# Reshaping a minibinder against an olive protein

The starting design is a 94-residue minibinder that lays a four-stranded sheet against its target, increased DNA methylation 3-like isoform X1 from wild olive (Olea europaea var. sylvestris), possibly a single domain of that protein.

Target sequence: MPLLPIPNVERYYLNASLILTGTACKGGTGPPVGAVDIGVSKSAFYFRIAVPGVKKDPAGRFGCEIERDGRVSIRGVTSTGVKTVSKYSRVFELKFQQQCPPGPFTLYFSLPGPVDPSLFSPYFRSDGIFEAVVAKY

Starting binder: SRIRAEQVGARVEEVEIDGYPVRLEQILFRWEVGDYVNFAFEADFYYRDDDGRDREIPIPIRVRRRKADEPPAAELFEELRRRAIREFRERIRQ

Co-folded model of the target and the binder:
């Protein structure tokens, strides 16, 4: 039985293009910032990005850029990882913490083909997911 | 050219609406297409209802303007915030 891996074409190019930088990449074992799902239809690409703990913060300057060749950059600031929580008239000190630490991040990935910028439909979900549809070229 | 979509406003606040303490999370997102500018306003309302259940009501608002008529982002943010609060009040009365 051969042990040499056979590249999964669909996952190979996606894994090769995923880069996470900033203080968020130094987090613990919790859910990673920037986990990406990509979908394809006849006319458009869909993507969704897990940005857990990203707060709607005036200083955060969340942004999304998509190049015509399909390269995507997402920048933002996560604010997960606070060690002290005030809830229900109580103060809790976290004794076990696996959420990613707060800080700036930049995420890079590529869509599987070129885009037409005339259709771009972003949505920032309340559950910490940023998703968008963009037309194919 | 390319898509350049960016946050142009955001706010997290705690306010009282119709007697409920509400946590309100808001972001205003902006991008251009041709002679138009598009805005996506996302408002999330977190409150506890009369039965003691925690509730989350997302209220998205989308706006499209000709770029020549683009309002200041802060002014638009306040207008969209007022519209989202009005819609929230309508929903919790049901």
């Amino acid at each position: 039985m051969p042990l040499l891996p056979i590249p999964n074409v669909e996952r190979y190019y996606l894994n090769a293009s995923l880069i996470l930088t900033g203080t968020a990449c130094k987090g613990g074992t919790g859910p990673p910032v920037g986990a990406v799902d990509i979908g394809v239809s006849k006319s458009a690409f869909y993507f969704r990005i897990a940005v857990p703990g990203v707060k709607k913060d005036p200083a955060g300057r969340f942004g999304c850029e998509i190049e015509r060749d399909g390269r995507v950059s997402i920048r933002g600031v996560t604010s997960t990882g606070v060690k002290t929580v005030s809830k229900y008239s109580r103060v809790f000190e976290l004794k076990f913490q696996q959420q990613c630490p707060p800080g700036p991040f930049t995420l890079y990935f590529s869509l599987p083909g070129p885009v037409d910028p005339s259709l771009f439909s972003p949505y920032f979900r309340s559950d910490g997911i940023f998703e968008a549809v963009v037309a194919k070229y | 050219s390319r898509i350049r979509a960016e946050q142009v406003g955001a706010r997290v606040e705690e306010v009282e609406i119709d007697g409920y303490p509400v946590r309100l999370e808001q972001i205003l997102f902006r991008w251009e297409v041709g002679d138009y500018v598009n805005f996506a306003f996302e408002a999330d309302f977190y409150y506890r209802d009369d039965d003691g259940r925690d509730r989350e009501i997302p209220i998205p608002i989308r706006v499209r303007r000709r770029k020549a008529d683009e309002p200041p982002a802060a002014e638009l943010f306040e207008e969209l915030r007022r519209r989202a609060i009005r819609e929230f009040r309508e929903r919790i009365r049901q």

The binder's first strand pairs, backbone to backbone, with the target segment from Phe62 to Ile66. Its second strand rests on hydrophobic target residues, including Phe120, Pro122, Phe124 and Phe130, while the third and fourth reach the target's Tyr123 and Ser126.

All structures and binding outcomes here are a computational model's predictions, not observations. Each variant changes the binder and is compared with the reference, the best design up to that point.

## Arg4Asn + Ala10Pro + Pro58Ile

What do two changes in the first strand and one in the fourth do together? The variant is far less likely to bind, by the model. It has no reliable pose, so its contacts are unknown. Arg4 had formed a salt bridge with the target's Glu65, Ala10 had rested on the target's Pro58, and the binder's own Pro58 had grazed Tyr123. Asparagine lacks the charge and proline can disrupt a strand, but their effects cannot be separated.

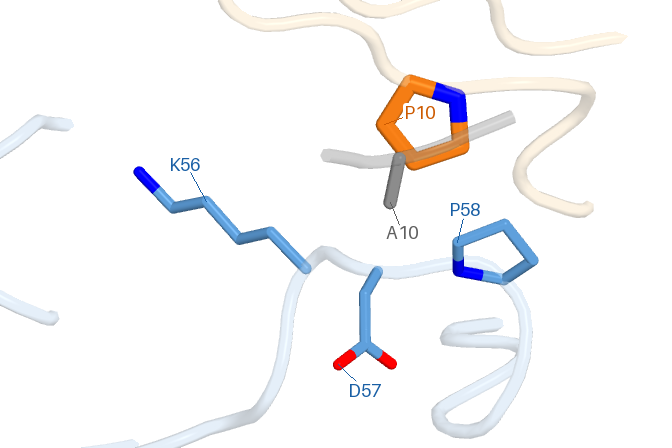
Ala10Pro near the target's Lys56, Asp57 and Pro58, with the old side chain gray, the new one orange and target residues blue. Each close-up shows one of several predicted models, with close polar atoms joined by dashes; the text counts only contacts that most of the models share.

## Arg62Phe

Can an aromatic ring replace arginine in the fourth strand? The change is computed to be strongly unfavorable, and no dependable pose emerges. The binder's Arg62 donates a hydrogen bond to the backbone of the target's Pro122. Phenylalanine's side chain cannot, which suggests that this polar link helps position the sheet.

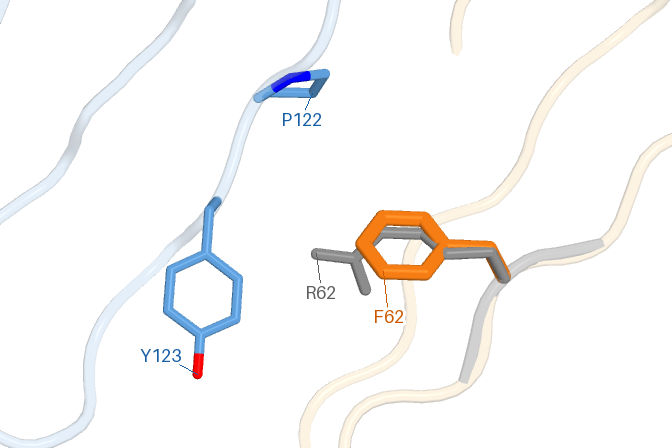
Arg62Phe beside the target's Pro122 and Tyr123, with the variant laid onto the earlier design's pose.

## Glu6Ser

What happens with serine at position 6 of the first strand? The computed outcome is essentially unchanged, and the reference stays. Glu6's salt bridge with the target's Arg75 gives way to faint contact with Phe62, Gly63 and Arg75, while the binder's Glu25 settles against Lys56. The bridge seems dispensable, perhaps because water competes well for such charges.

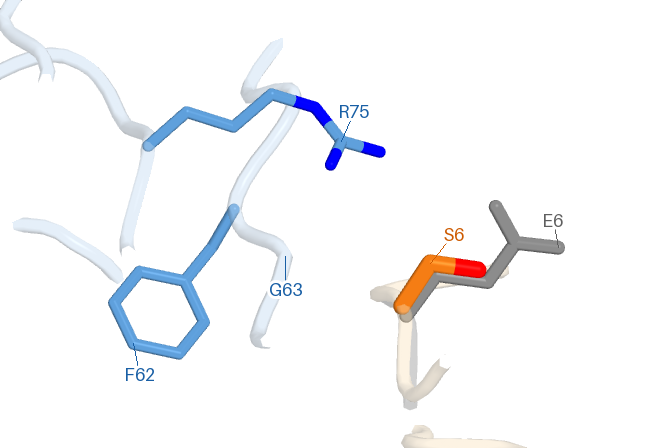
Glu6Ser with the target's Phe62, Gly63 and Arg75.

## Arg4Phe + Glu42Asp + Asp44Arg

How does a first-strand phenylalanine fare alongside two third-strand changes? By the model, this variant is less likely to bind. Phe4 still lies against the target's Glu65, without the salt bridge. Asp42 gains a hydrogen bond to the backbone of the target's Phe124, and Arg44 gains one to Tyr123. Elsewhere, the binder's Pro60 leaves Tyr123 and Gln7 loses its side-chain bond to the target's Phe62 backbone. The result belongs to the whole set.

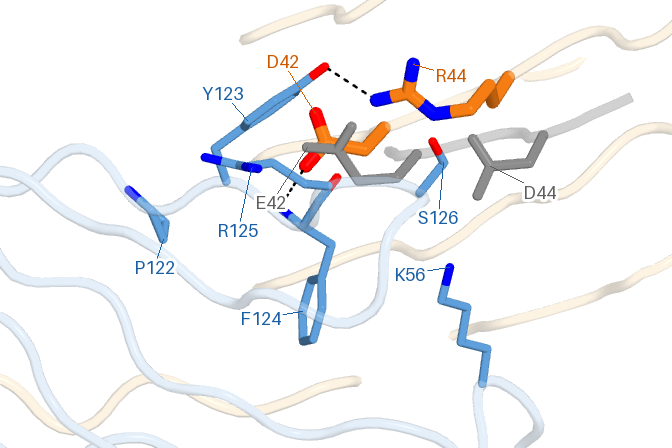
Glu42Asp and Asp44Arg with the target's Lys56 and Pro122 through Ser126.

## Ser1Asp + Ala10Ser + Pro60Lys

What follows from changing the N-terminus and the first and fourth strands? The combination is computed to be favorable and becomes the reference, carrying all three changes forward. Ser1 only brushed the target, whereas Asp1 hydrogen-bonds through its backbone to the target's Arg68. Ser10 trades alanine's contact with the target's Pro58 for a hydrogen bond to the Asp57 backbone. Lys60 rests on the target's Tyr123, as proline did, and may suit a strand better. The binder's Glu25 also gains a salt bridge with the target's Lys56, although Gln7 loses its side-chain bond to Phe62. No single change can take the credit.

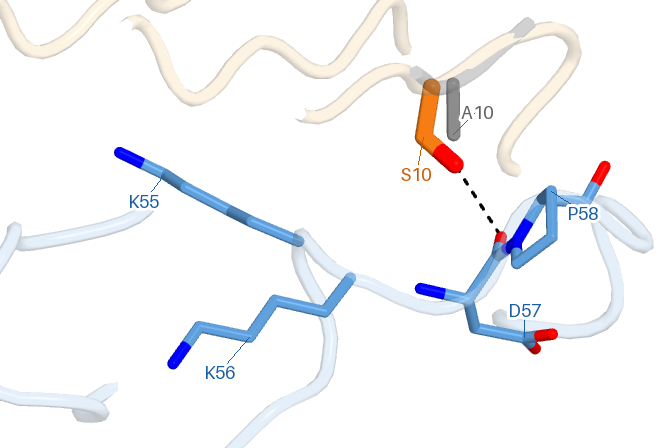
Ala10Ser beside the target's Lys55, Lys56, Asp57 and Pro58.

## Glu25Ile

How does a hydrophobic side chain do at this second-strand position? It makes the binder less likely to bind, by the model. Glu25's salt bridge with the target's Lys56 becomes nonpolar contact with Lys55 and Lys56. The binder's Glu42 picks up a bridge to Lys55, and Asp44 slips off Ser126. An acid probably complements these lysines better than isoleucine does.

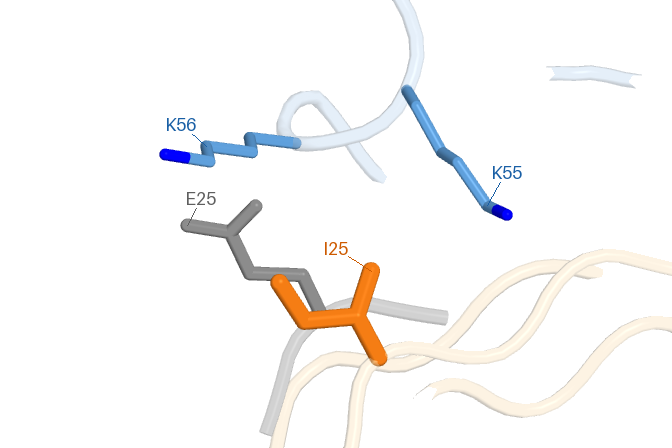
Glu25Ile facing the target's Lys55 and Lys56.

## Arg2Lys + Asp44Pro + Lys60Gln

What comes of altering the opening loop and the third and fourth strands at once? The computed effect is very unfavorable. Lys2 retains arginine's salt bridges with the target's Glu65 and Glu67, and Gln60 remains on Tyr123. Pro44, however, loses the bridge that Asp44 makes to the target's Lys55 in the reference, and hardly reaches Ser126. Proline in a strand is the natural suspect, though it is not tested alone.

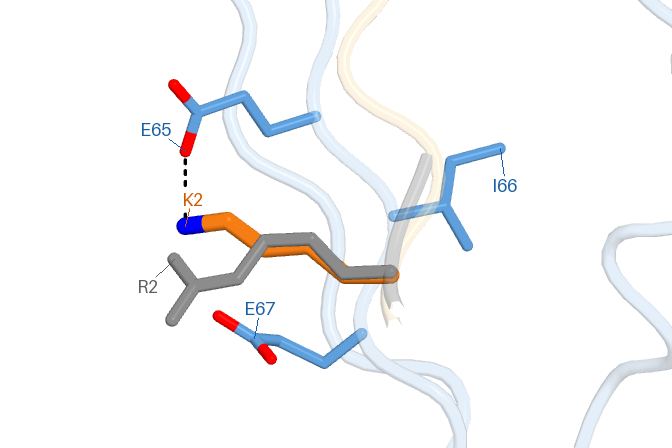
Arg2Lys with the target's Glu65, Ile66 and Glu67.

## Asp44Glu

Does one extra methylene matter in the third strand? The longer acid is computed to be unfavorable. Glu44 still touches the target's Ser126 but lacks aspartate's salt bridge with Lys55. Since the charge is the same, the position of the carboxylate appears to matter.

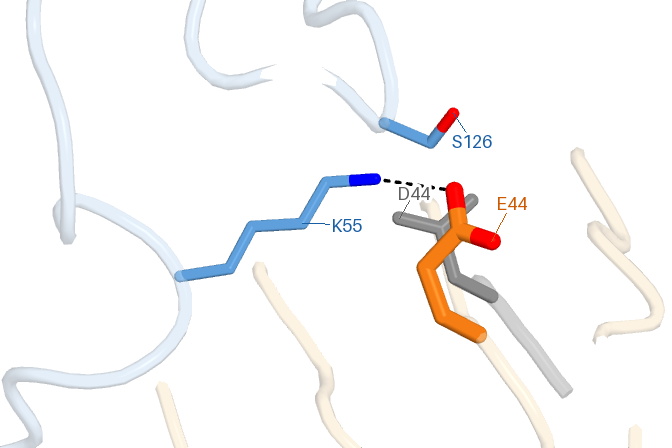
Asp44Glu with the target's Lys55 and Ser126.

## Gln7Asp

What if the first strand's glutamine becomes a short acid? The model finds the variant much less likely to bind. Gln7 hydrogen-bonds to the backbone of the target's Asp57 and lies against Gly60 and Phe62. Asp7 keeps only the main-chain pairing with Phe62, and the binder's Val12 and Ile27 lose hold of the target's Lys56 and Lys55, respectively. Aspartate probably lacks both the reach and the hydrogen-bond donor that this loop favors.

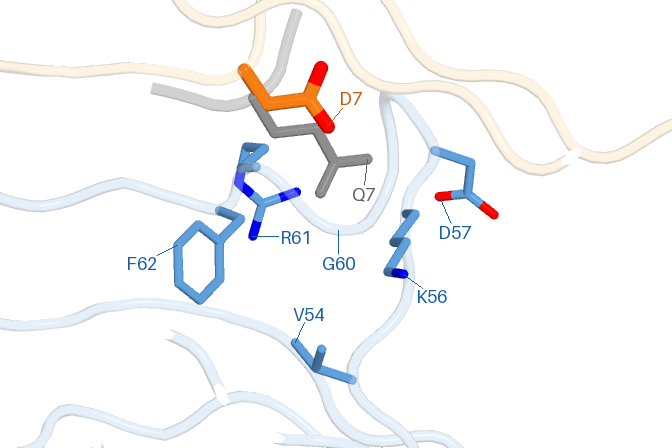
Gln7Asp with the target's Val54, Lys56, Asp57, Gly60, Arg61 and Phe62.

## Glu6Asp + Asp44Phe + Tyr46Ser

How does a shorter first-strand acid combine with two third-strand changes? Together they are computed to be highly unfavorable. Asp6 preserves the salt bridge with the target's Arg75. Phe44 gives up the contacts with Lys55 and Ser126 and merely skims Tyr123 and Phe124, while Ser46 loses tyrosine's light touch on Ser126. Given position 6's tolerance of serine, the third strand is the likelier source of trouble.

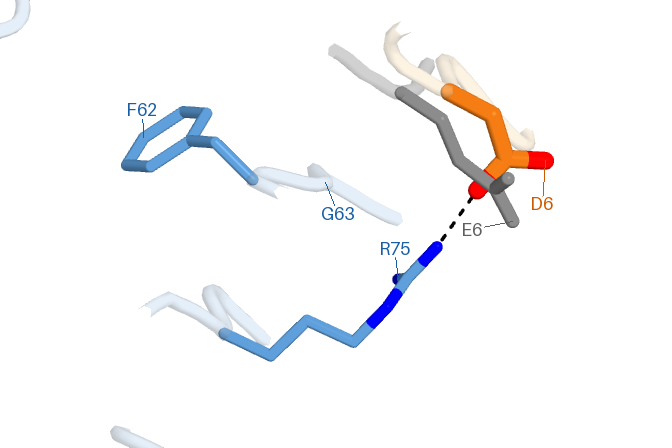
Glu6Asp near the target's Phe62, Gly63 and Arg75.

## Phe29Trp

What does a larger ring do in the second strand? By the model, binding becomes far less likely. Trp29 meets the same target residues as phenylalanine: Phe62, Pro122, Phe124 and Phe130. Yet the binder's Gln7 loses its main-chain pairing and packing with Phe62, and Val12 leaves Lys56. The extra bulk may pry the neighboring strand away from the target.

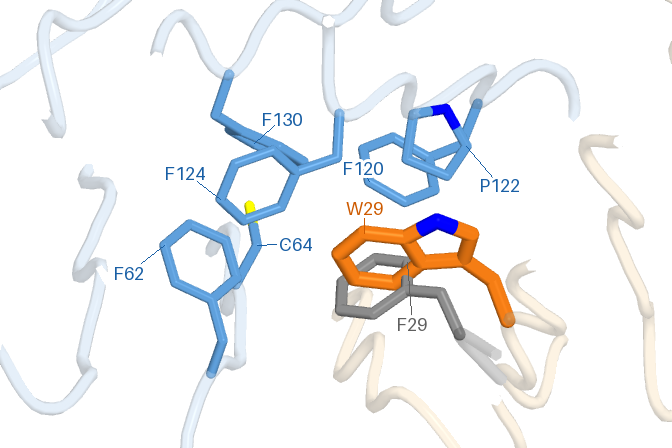
Phe29Trp among the target's Phe62, Cys64, Phe120, Pro122, Phe124 and Phe130.

## Gln7Thr

Can threonine, a residue common in strands, stand in at position 7? This change is computed to be unfavorable. Thr7 keeps the pairing and packing with the target's Phe62 but loses glutamine's contacts with Asp57 and Gly60. The binder's Glu25 also loses its bridge to Lys56. As with aspartate, the side chain seems too short to bond with the loop's backbone.

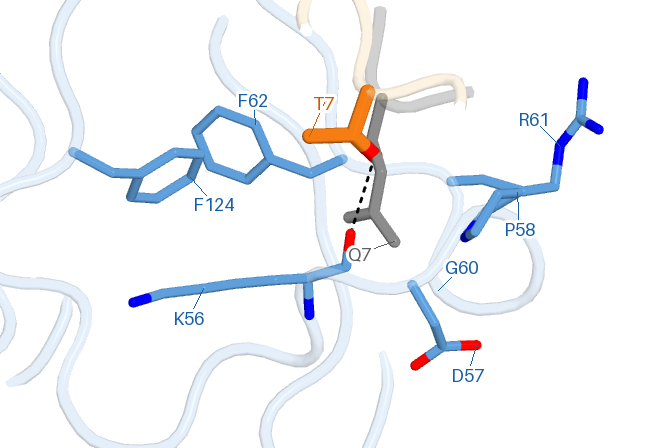
Gln7Thr with the target's Lys56, Asp57, Pro58, Gly60, Arg61, Phe62 and Phe124.

## Glu42Asp

What does shortening this third-strand acid do on its own? The variant is more likely to bind, by the model, and becomes the reference. Asp42 keeps glutamate's packing on the target's Tyr123 and Phe124 and adds a hydrogen bond to the Phe124 backbone, which the shorter side chain seems well placed to accept. The binder's Gln7 regains its side-chain bond to the Phe62 backbone, although Glu25 loses its bridge to Lys56. The earlier setback with Asp42 therefore probably came from its companion changes or the different background.

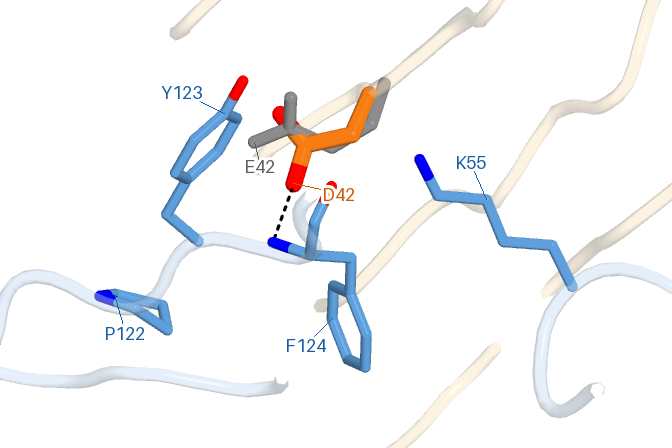
Glu42Asp with the target's Lys55, Pro122, Tyr123 and Phe124.

## Val12Trp + Asp42Thr + Asp44Gln

What happens when both third-strand aspartates turn neutral and a first-strand valine grows? The outcome is computed to be sharply unfavorable. Trp12 makes only glancing contact with the target's Lys56, where valine had packed. Thr42 stays on Tyr123 but loses Phe124, and Gln44 exchanges Lys55 and Ser126 for a hydrogen bond to Tyr123. Any of these losses could contribute.

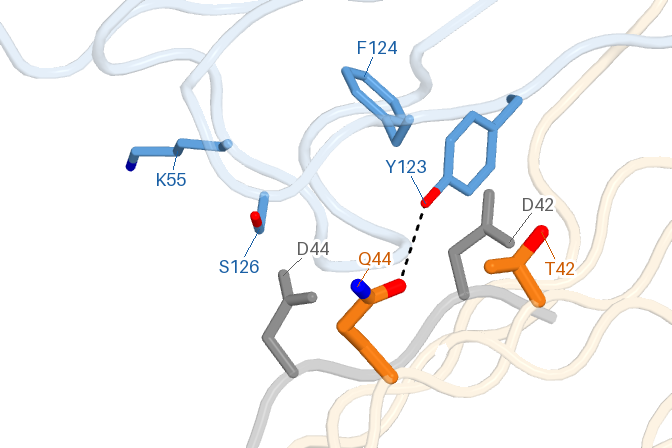
Asp42Thr and Asp44Gln with the target's Lys55, Tyr123, Phe124 and Ser126.

## Ala5Trp + Glu6Trp + Gln7His

How does the first strand respond to three aromatic residues in a row? The variant is much less likely to bind, by the model, which cannot place it with confidence. In the reference, Ala5 pairs with the target's Cys64 and touches Phe120, Glu6 bridges to Arg75, and Gln7 bonds to the backbones of Gly60 and Phe62. Crowding of the paired strands is plausible, but there is no pose to confirm it.

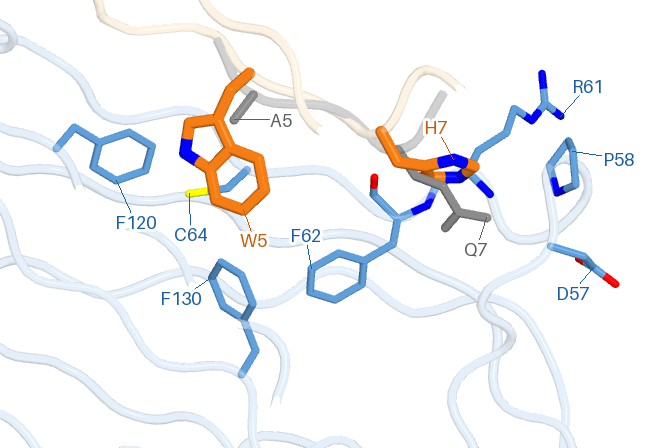
Gln7His and Ala5Trp with the target's Asp57, Pro58, Arg61, Phe62, Cys64, Phe120 and Phe130.

## Glu25Arg

What does reversing the charge at position 25 do? The reversal is computed to be strongly unfavorable. Glu25 had rested against the target's Lys56, and Arg25 now brings a positive charge close to it. Arginine gains a hydrogen bond to the target's Phe124 backbone and contact with Ser126, but the binder's Val12 loses Lys56. Repulsion would fit this loss being larger than with neutral isoleucine.

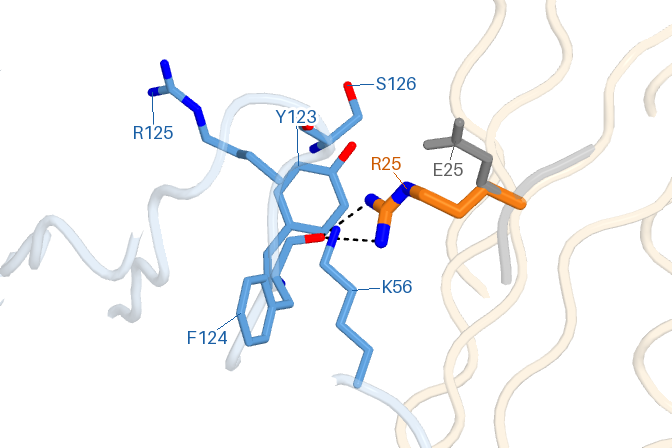
Glu25Arg with the target's Lys56 and Tyr123 through Ser126, the old binder laid onto the new pose.

## Ser10Ala

What if position 10 returns to alanine? The variant is about as likely to bind, by the model, so the reference keeps serine. Both side chains only graze the target's Lys55, Asp57 and Pro58, as serine's earlier hydrogen bond is absent from this reference. This hints that the earlier joint gain owed more to Asp1 or Lys60.

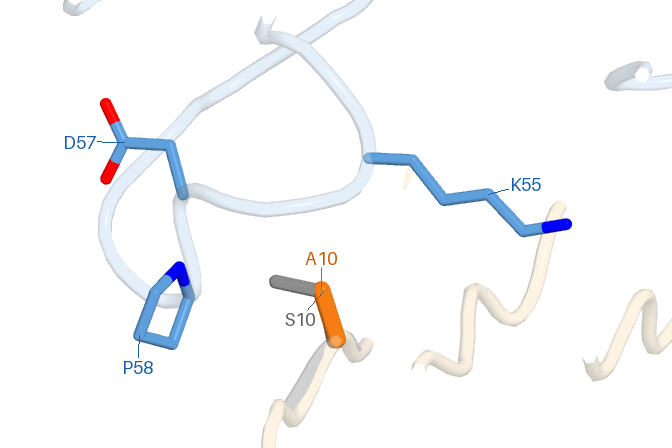
Ser10Ala near the target's Lys55, Asp57 and Pro58.

## The resulting design and what the target wants

The best design overall carries Ser1Asp + Ala10Ser + Glu42Asp + Pro60Lys. By the model, it is far more likely to bind than the starting design, and its interface is predicted with confidence.

Final binder: DRIRAEQVGSRVEEVEIDGYPVRLEQILFRWEVGDYVNFAFDADFYYRDDDGRDREIPIKIRVRRRKADEPPAAELFEELRRRAIREFRERIRQ

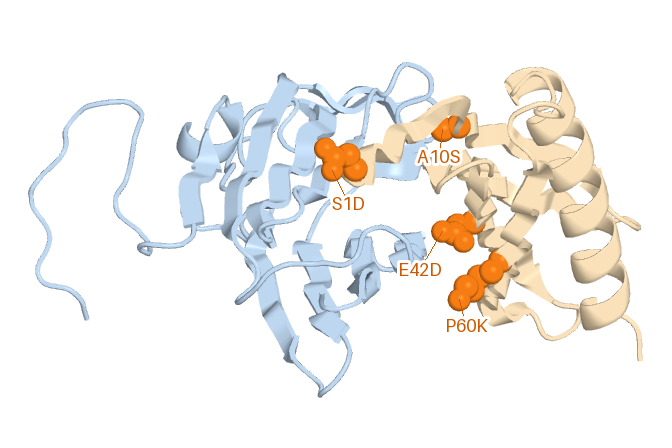
The whole final complex, with the target pale blue, the binder pale orange and side chains that differ from the start as orange spheres.

The predictions favor a first strand that pairs with the target's Phe62, Cys64 and Ile66 through the binder's Gln7, Ala5 and Ile3. Position 7 does best with glutamine's long, neutral amide. Beside it, the binder's Phe29 and Trp31 cover the hydrophobic patch around the target's Pro122, where position 29 prefers phenylalanine to tryptophan.

Around that core, the model favors precisely placed polar groups: the binder's Asp42 at the target's Phe124 backbone, Asp44 at Lys55, Glu25 near Lys56, and Arg62 at the Pro122 backbone. The binder's Asp1 and Arg2 complement the target's Arg68 and its Glu65 and Glu67, and Lys60 rests on Tyr123, though none of these is tested alone. Positions 6 and 10 tolerate the small replacements tried.

The predictions argue against shortening position 7, enlarging position 29, lengthening the acid at 44, replacing the acid at 25, especially with a positive charge, and removing the hydrogen-bond donor at 62. New strand prolines and a run of bulky rings in the first strand also look risky, although that evidence comes only from combined changes.